# A nanobody against a 4Fe-4S ferredoxin

Target, a 4Fe-4S ferredoxin from the TACK group: MIASGKALLTQRIKVSRGEIHIIDERCKQCRLCIELCPKEVLQESEKVNEKGYHLPEVIEKPEEGKICVACGICEIACPEYAIWVKEKKKNHQNGEINGKSSSNR

Starting nanobody: QVQLQESGGGLVQAGGSLRLSCAASGSTDGILYRDWDRQAPGKQRELVATIFRNGRIMYADSVKGRFTISRDNAKNTVYLQMNSLKPEDTAVYYCNALRLEDDGTLFTYWGQGTQVTVSS

The two are predicted to dock like this:
Amino acid sequence: MIASGKALLTQRIKVSRGEIHIIDERCKQCRLCIELCPKEVLQESEKVNEKGYHLPEVIEKPEEGKICVACGICEIACPEYAIWVKEKKKNHQNGEINGKSSSNR
Amino acid sequence: QVQLQESGGGLVQAGGSLRLSCAASGSTDGILYRDWDRQAPGKQRELVATIFRNGRIMYADSVKGRFTISRDNAKNTVYLQMNSLKPEDTAVYYCNALRLEDDGTLFTYWGQGTQVTVSS
């Protein structure tokens, strides 16, 4: 097989980086999000919600390859809709997150 | 830049074995994990196996117990040992790598693929 154009041997594709959000009071400790995360960025924590359920927590460890890629599996798997994923946008210098960078404009 | 080169594909009878290799070169220090994916004609690409930077391994259910991913860090090479091959394993196998760039962005790097054909 001969790939046409640039990157005949290797192609580079940008991947979304994810930001995981947990709605504490909805979680019932089913652990599906933890067990199904292919990047292993979720683990059970010692924190409990008001009903006594242990919450998941987000632990990213880039040195170990544990970084969220916004795949959405945890969101789809949660029966209580207690966890969802937002794509983490790359900060632009004029972005709202970092006003000092925007002021350079 | 990361360059990936697959090798080791070919034709094999059902029940046979093949070993795929994926050599990485270039800026490999930011690689967080290496995957093997496969795509059969007319089907969506599917994940087969992952090896993370820290050595942890994950497999698709369809290949557990038959396929083994491994690596040789000195050669920057990842392997997929495929045993007990079935006709449904026929596909183009791609290696890929997820790299965290210095500016915090994520990119996957994909090799061109190697054909595996399992005859009955």

At the starting site, binder CDR3 and the framework after it run along target L9 to R17, pairing backbone to backbone. CDR1 and CDR2 meet the target loops around K39 and E63.

Residues are numbered sequentially along each chain, and mutations are always in the binder. Every structure and effect here comes from comparing computed predictions, and none has been measured.

## The CDR2 edge and the CDR3 strand

M58R replaces a CDR2 methionine that rests on target P38. Predicted affinity is about unchanged, and the starting design stays. The arginine forms a salt bridge with target E40 and hydrogen bonds to the backbone of target E35 and C37, with no evident net benefit.

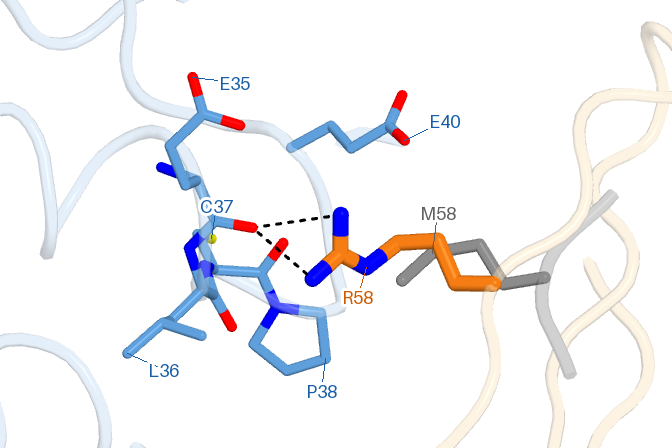
M58R near target E35, C37, P38 and E40, with the old side chain gray, the new one orange and target residues blue. Throughout, dashed lines are the polar contacts of just the one model drawn; only those that persist from model to model count as bonds in the text.

T108A shortens a CDR3 residue that hydrogen bonds to target I13 and touches target V15. Predicted binding is stronger, so this becomes the best design so far. Alanine keeps only the backbone pairing with I13, while binder W110 gains contact with target Q11. A smaller side chain may let the strands settle together.

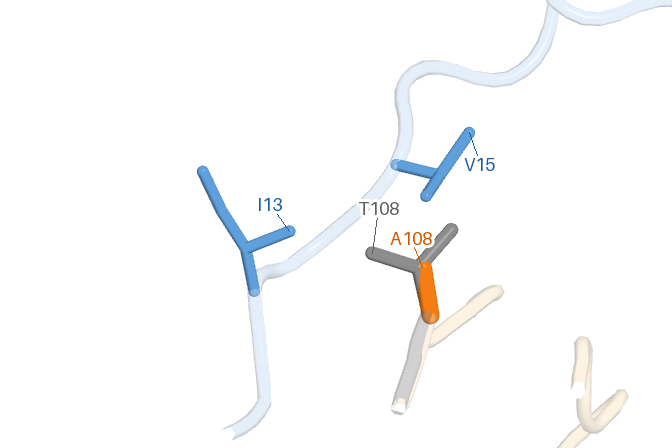
T108A beside target I13 and V15.

## The CDR1 and CDR2 face

The next mutant combines Y33R, F52I and M58R. Binder Y33 hydrogen bonds to target K39, F52 lies against target E64 and G65, and M58 now has no stable partner. Predicted affinity rises, and all three mutations are carried forward.

The nanobody shifts its pose. R33 hydrogen bonds to the backbone of target C71, I52 covers target I73, I76 and A77, and R58 reaches the backbone of target E75 and C78 while lying against target I76 and Y81. Nonpolar packing flanked by hydrogen bond donors plausibly suits this helix, though no single mutation can take the credit.

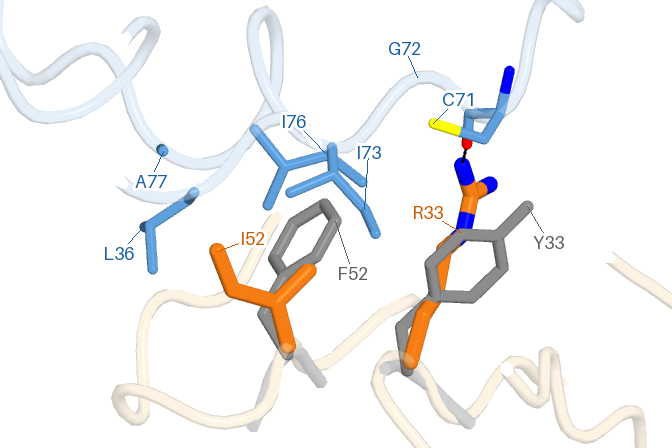
F52I and Y33R near target C71, I73, I76 and A77, with the old binder laid onto the new pose.

T105I changes a CDR3 threonine lying against target K14. Predicted binding holds level, and threonine stays. Isoleucine touches the same lysine, so its extra nonpolar surface apparently finds little to cover.

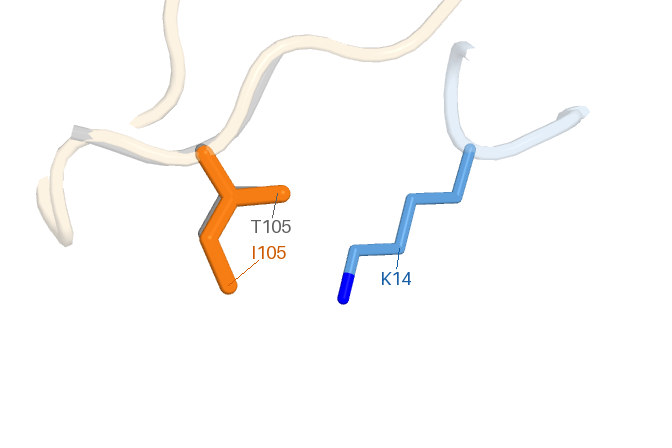
T105I beside target K14.

R58Y removes the arginine that bonds to the backbone of target E75 and C78. Predicted affinity falls sharply, and the mutant is dropped. The model cannot place it reliably, so its contacts are unknown. A rigid ring probably cannot reproduce arginine's hydrogen bonding at the helix end.

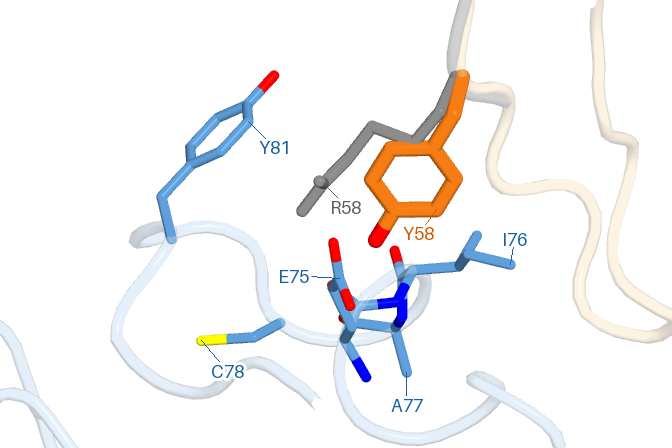
R58Y laid onto the earlier design's pose, near target E75, I76, C78 and Y81.

R53F replaces a CDR2 arginine that has no consistent target contact in this pose. The mutation is predicted to boost binding and joins the best design so far. Its ring packs against target L36 and I73, probably extending the nonpolar patch beside binder I52.

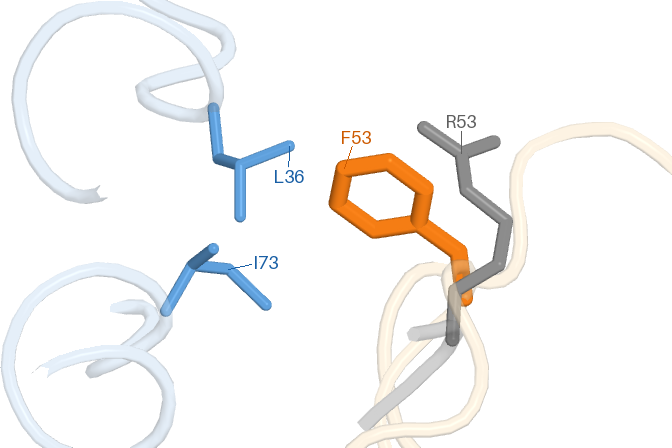
R53F beside target L36 and I73.

## CDR3 and its neighbors

R33S, L106G and A108V come together. Binder R33 contacts target C71 and I76; L106 pairs with the backbone of target V15 and packs against target V15, V69 and C71; A108 pairs with target I13. Predicted binding is weaker, and the set is discarded.

Both backbone pairings survive, and S33 and V108 reach target K100. However, glycine gives up the leucine's packing and serine loses the arginine's contacts. Either loss could contribute.

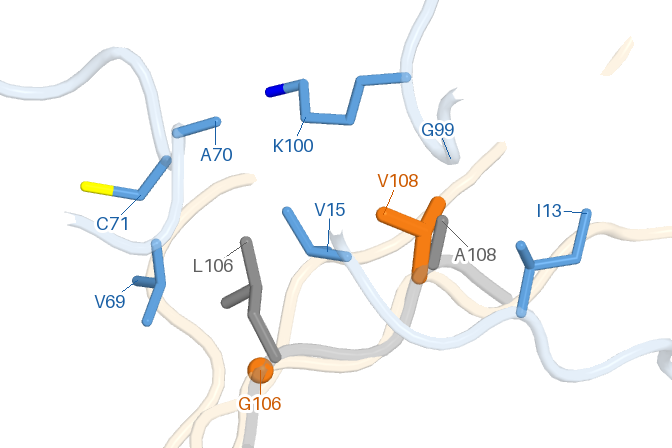
L106G and A108V near target I13, V15, V69, C71 and K100.

Another mutant carries F53L, L106F and F107L. Binder F53 sits on target L36 and I73, L106 on target V15, V69 and C71, and F107 along target R12, I13 and K14. These mutations are expected to hurt greatly, and none is kept.

L53 has no lasting contact and L107 only grazes the strand. F106 spreads onto target P38 and K39 but loses its backbone pairing with V15. All three remain nonpolar, which suggests that shape matters, although their effects cannot be separated.

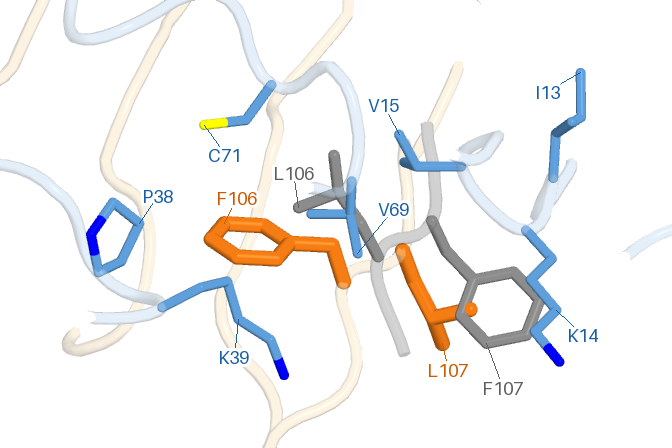
L106F and F107L near target I13, K14, V15, P38, V69 and C71.

R58Q puts a shorter, neutral side chain where arginine contacts target E75, I76, C78 and Y81. Predicted binding is much weaker, so arginine stays. Glutamine contacts only I76, through packing and a bond to its backbone. Together with the tyrosine result, this suggests a need for arginine's reach and charge, since carbonyls at a helix's C-terminal end favor a positive partner.

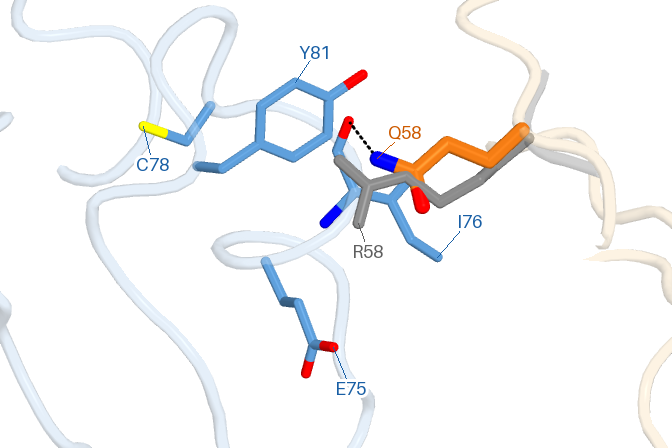
R58Q near target E75, I76, C78 and Y81.

Y109V removes a ring that lies on target T10 and R12 and hydrogen bonds to R12. Predicted affinity falls, and tyrosine is retained. Valine scarcely reaches the strand, and binder L106 loses its pairing with target V15. The tyrosine may help hold the whole CDR3 edge in place.

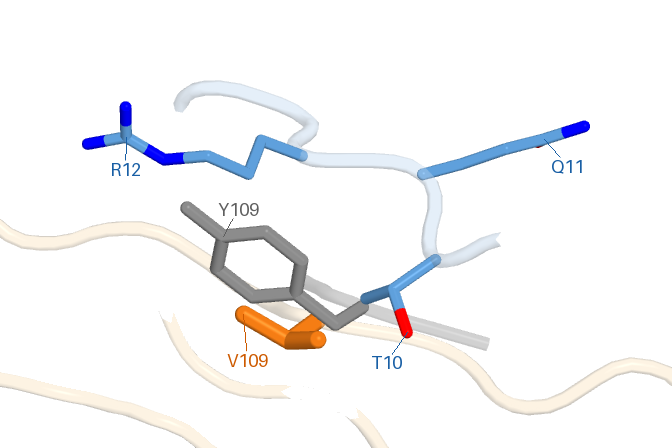
Y109V beside target T10, Q11 and R12.

## Position 33 and the adjoining CDR2 loop

R33L puts leucine where arginine bonds to the backbone of target C71 and leans on target I76. It is predicted to diminish binding severely and is set aside. No dependable pose emerges. Leucine's side chain cannot donate a hydrogen bond, which may be part of the problem.

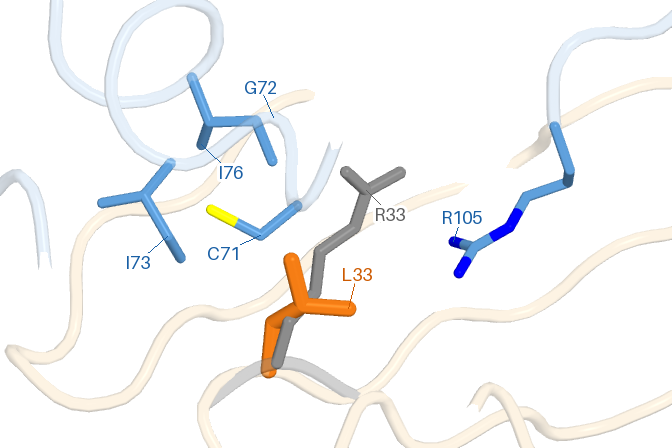
R33L laid onto the earlier design's pose, near target C71, G72, I73 and I76.

R33H offers a polar ring in place of the same arginine at target C71 and I76. Predicted affinity falls steeply, and R33 remains. Histidine keeps both contacts, but the pose shifts and binder Y109 loses its hydrogen bond to target R12. A donor alone seems insufficient; arginine's length or charge may also matter.

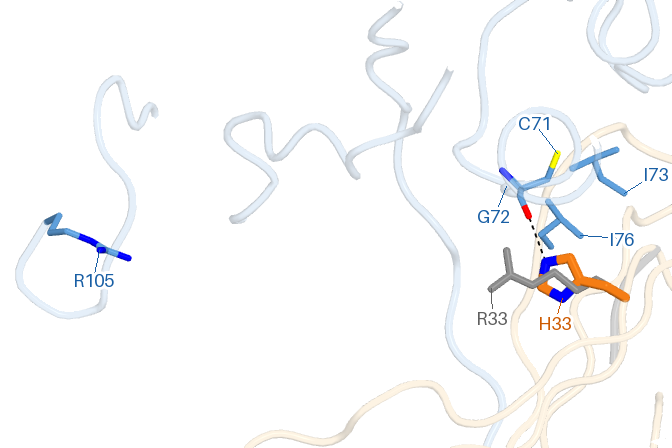
R33H near target C71, G72, I73 and I76.

R56I replaces a CDR2 arginine that touches target A77 and bonds to its backbone. The mutation is expected to help, and it enters the best design so far. Isoleucine keeps the packing without the hydrogen bond, while binder N54 gains contact with target L36 and binder Q1 with target R12. A compact nonpolar group probably suits this edge of the patch better.

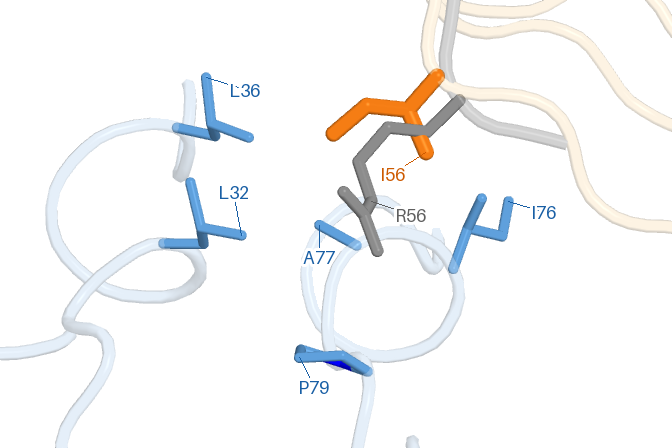
R56I near target L32, L36, I76, A77 and P79.

R33F changes the arginine at target C71 and I76, which now also lies near the like charge of target K100. Predicted binding is far weaker, and the mutant is rejected. Its placement is too uncertain to read contacts from. Removing any repulsion apparently fails to make up for what arginine provides.

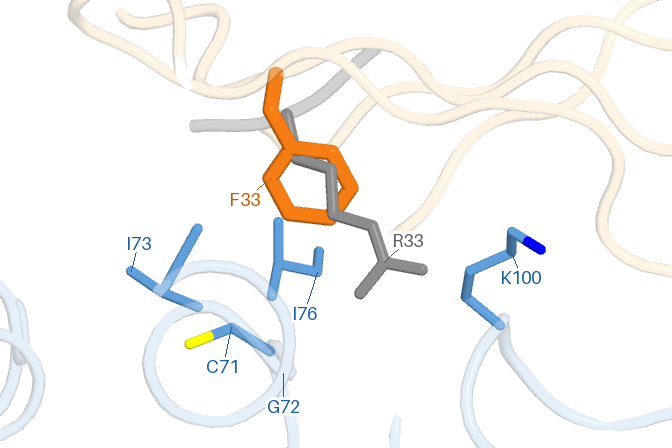
R33F laid onto the earlier design's pose, near target C71, I73, I76 and K100.

I52L moves the branch point of a side chain packed against target I73 and I76. It is predicted to diminish binding, so isoleucine stays. Leucine touches both residues and target A77 too, but binder F53 loses contact with I73. The altered shape may disturb how these neighbors share the helix.

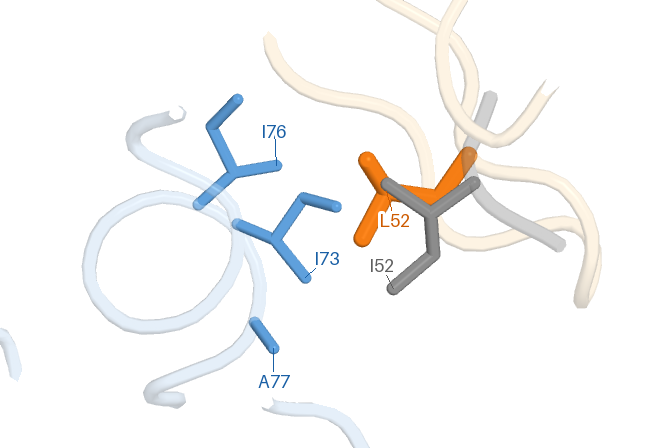
I52L against target I73, I76 and A77.

## Across CDR1 and CDR3

D35E, L98I and F107G are made together. Binder D35 forms a salt bridge with target K100, L98 touches target C71 and K100, and F107 covers target R12 to K14. Predicted affinity falls, and none is adopted.

The pose moves, and none of the new residues holds a stable contact. Even the conservative swaps lose their partners, though that could follow from removing the phenylalanine ring.

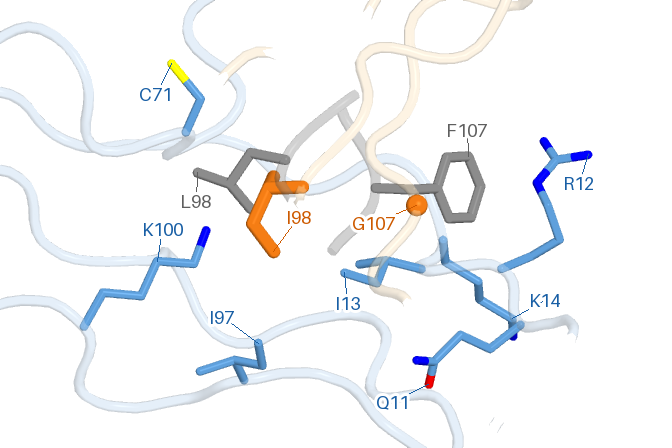
F107G and L98I near target R12, I13, K14, C71 and K100.

R33N places a short amide where arginine meets target C71 and I76. This is expected to hurt badly, and arginine is kept. Asparagine merely brushes target I73, I76 and K100, and the bond to C71 is gone. As with the other replacements, the likely shortfall is the lack of a long, positively charged donor.

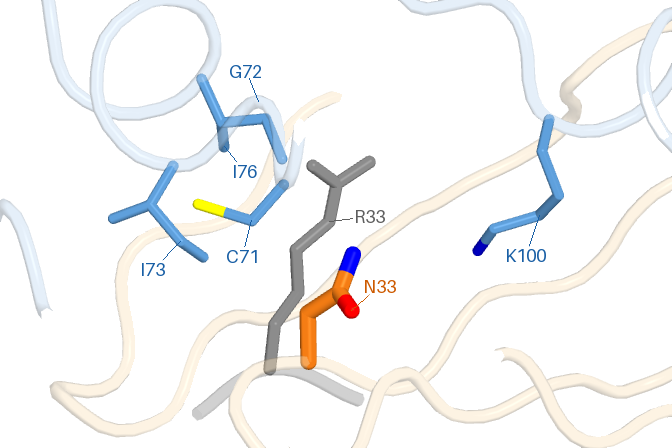
R33N near target C71, I73, I76 and K100.

L32G, E101V and F107Y form another mutant. Binder L32 rests on target P38, E101 makes a salt bridge with target R12, and F107 lies along target R12 to K14. Predicted binding is much weaker, and the set is dropped.

In a shifted pose, G32 hardly contacts the target, V101 has no steady partner, and Y107 keeps R12 and K14 but not I13. Lost packing and the lost salt bridge may both contribute.

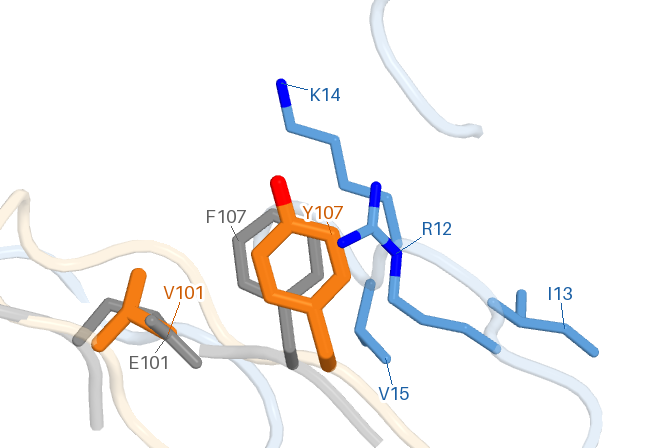
F107Y and E101V near target R12, I13, K14 and V15.

## What this target wants

The best design overall carries Y33R, F52I, R53F, R56I, M58R and T108A. Its predicted binding is far stronger than the starting design's, and its interface is modelled with confidence.

Final nanobody: QVQLQESGGGLVQAGGSLRLSCAASGSTDGILRRDWDRQAPGKQRELVATIIFNGIIRYADSVKGRFTISRDNAKNTVYLQMNSLKPEDTAVYYCNALRLEDDGTLFAYWGQGTQVTVSS

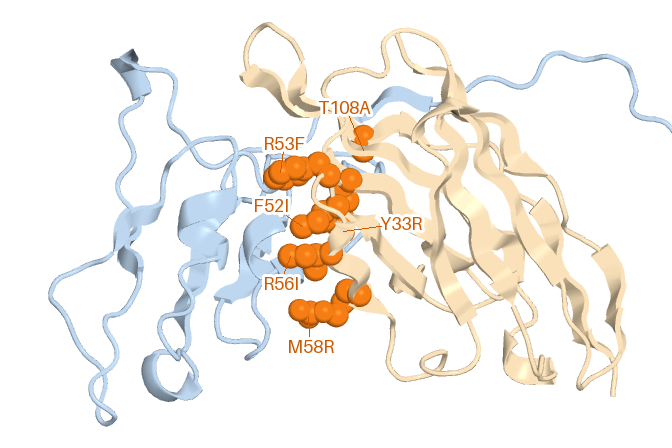
The whole final complex, with the target pale blue, the binder pale orange and side chains that differ from the start as orange spheres.

The predictions favor a binder that pairs its backbone with target Q11, I13 and V15, through binder W110, A108 and L106. Along this strand they prefer alanine over threonine at 108 and tyrosine over valine at 109. Binder L106 and F107 supply packing, while E101 and D35 complement target R12 and K100, although these were only changed in combinations. Position 105 accepts threonine or isoleucine.

On the other face, the predictions favor nonpolar binder residues I52, F53 and I56 over target L36, I73, I76 and A77. They most clearly favor the flanking arginines at binder positions 33 and 58, which hydrogen bond to the target backbone at C71 and around C78. They argue against shorter or aromatic substitutes for either arginine, against leucine at 52, and against arginine at 53 or 56, where the nearby target surface is nonpolar.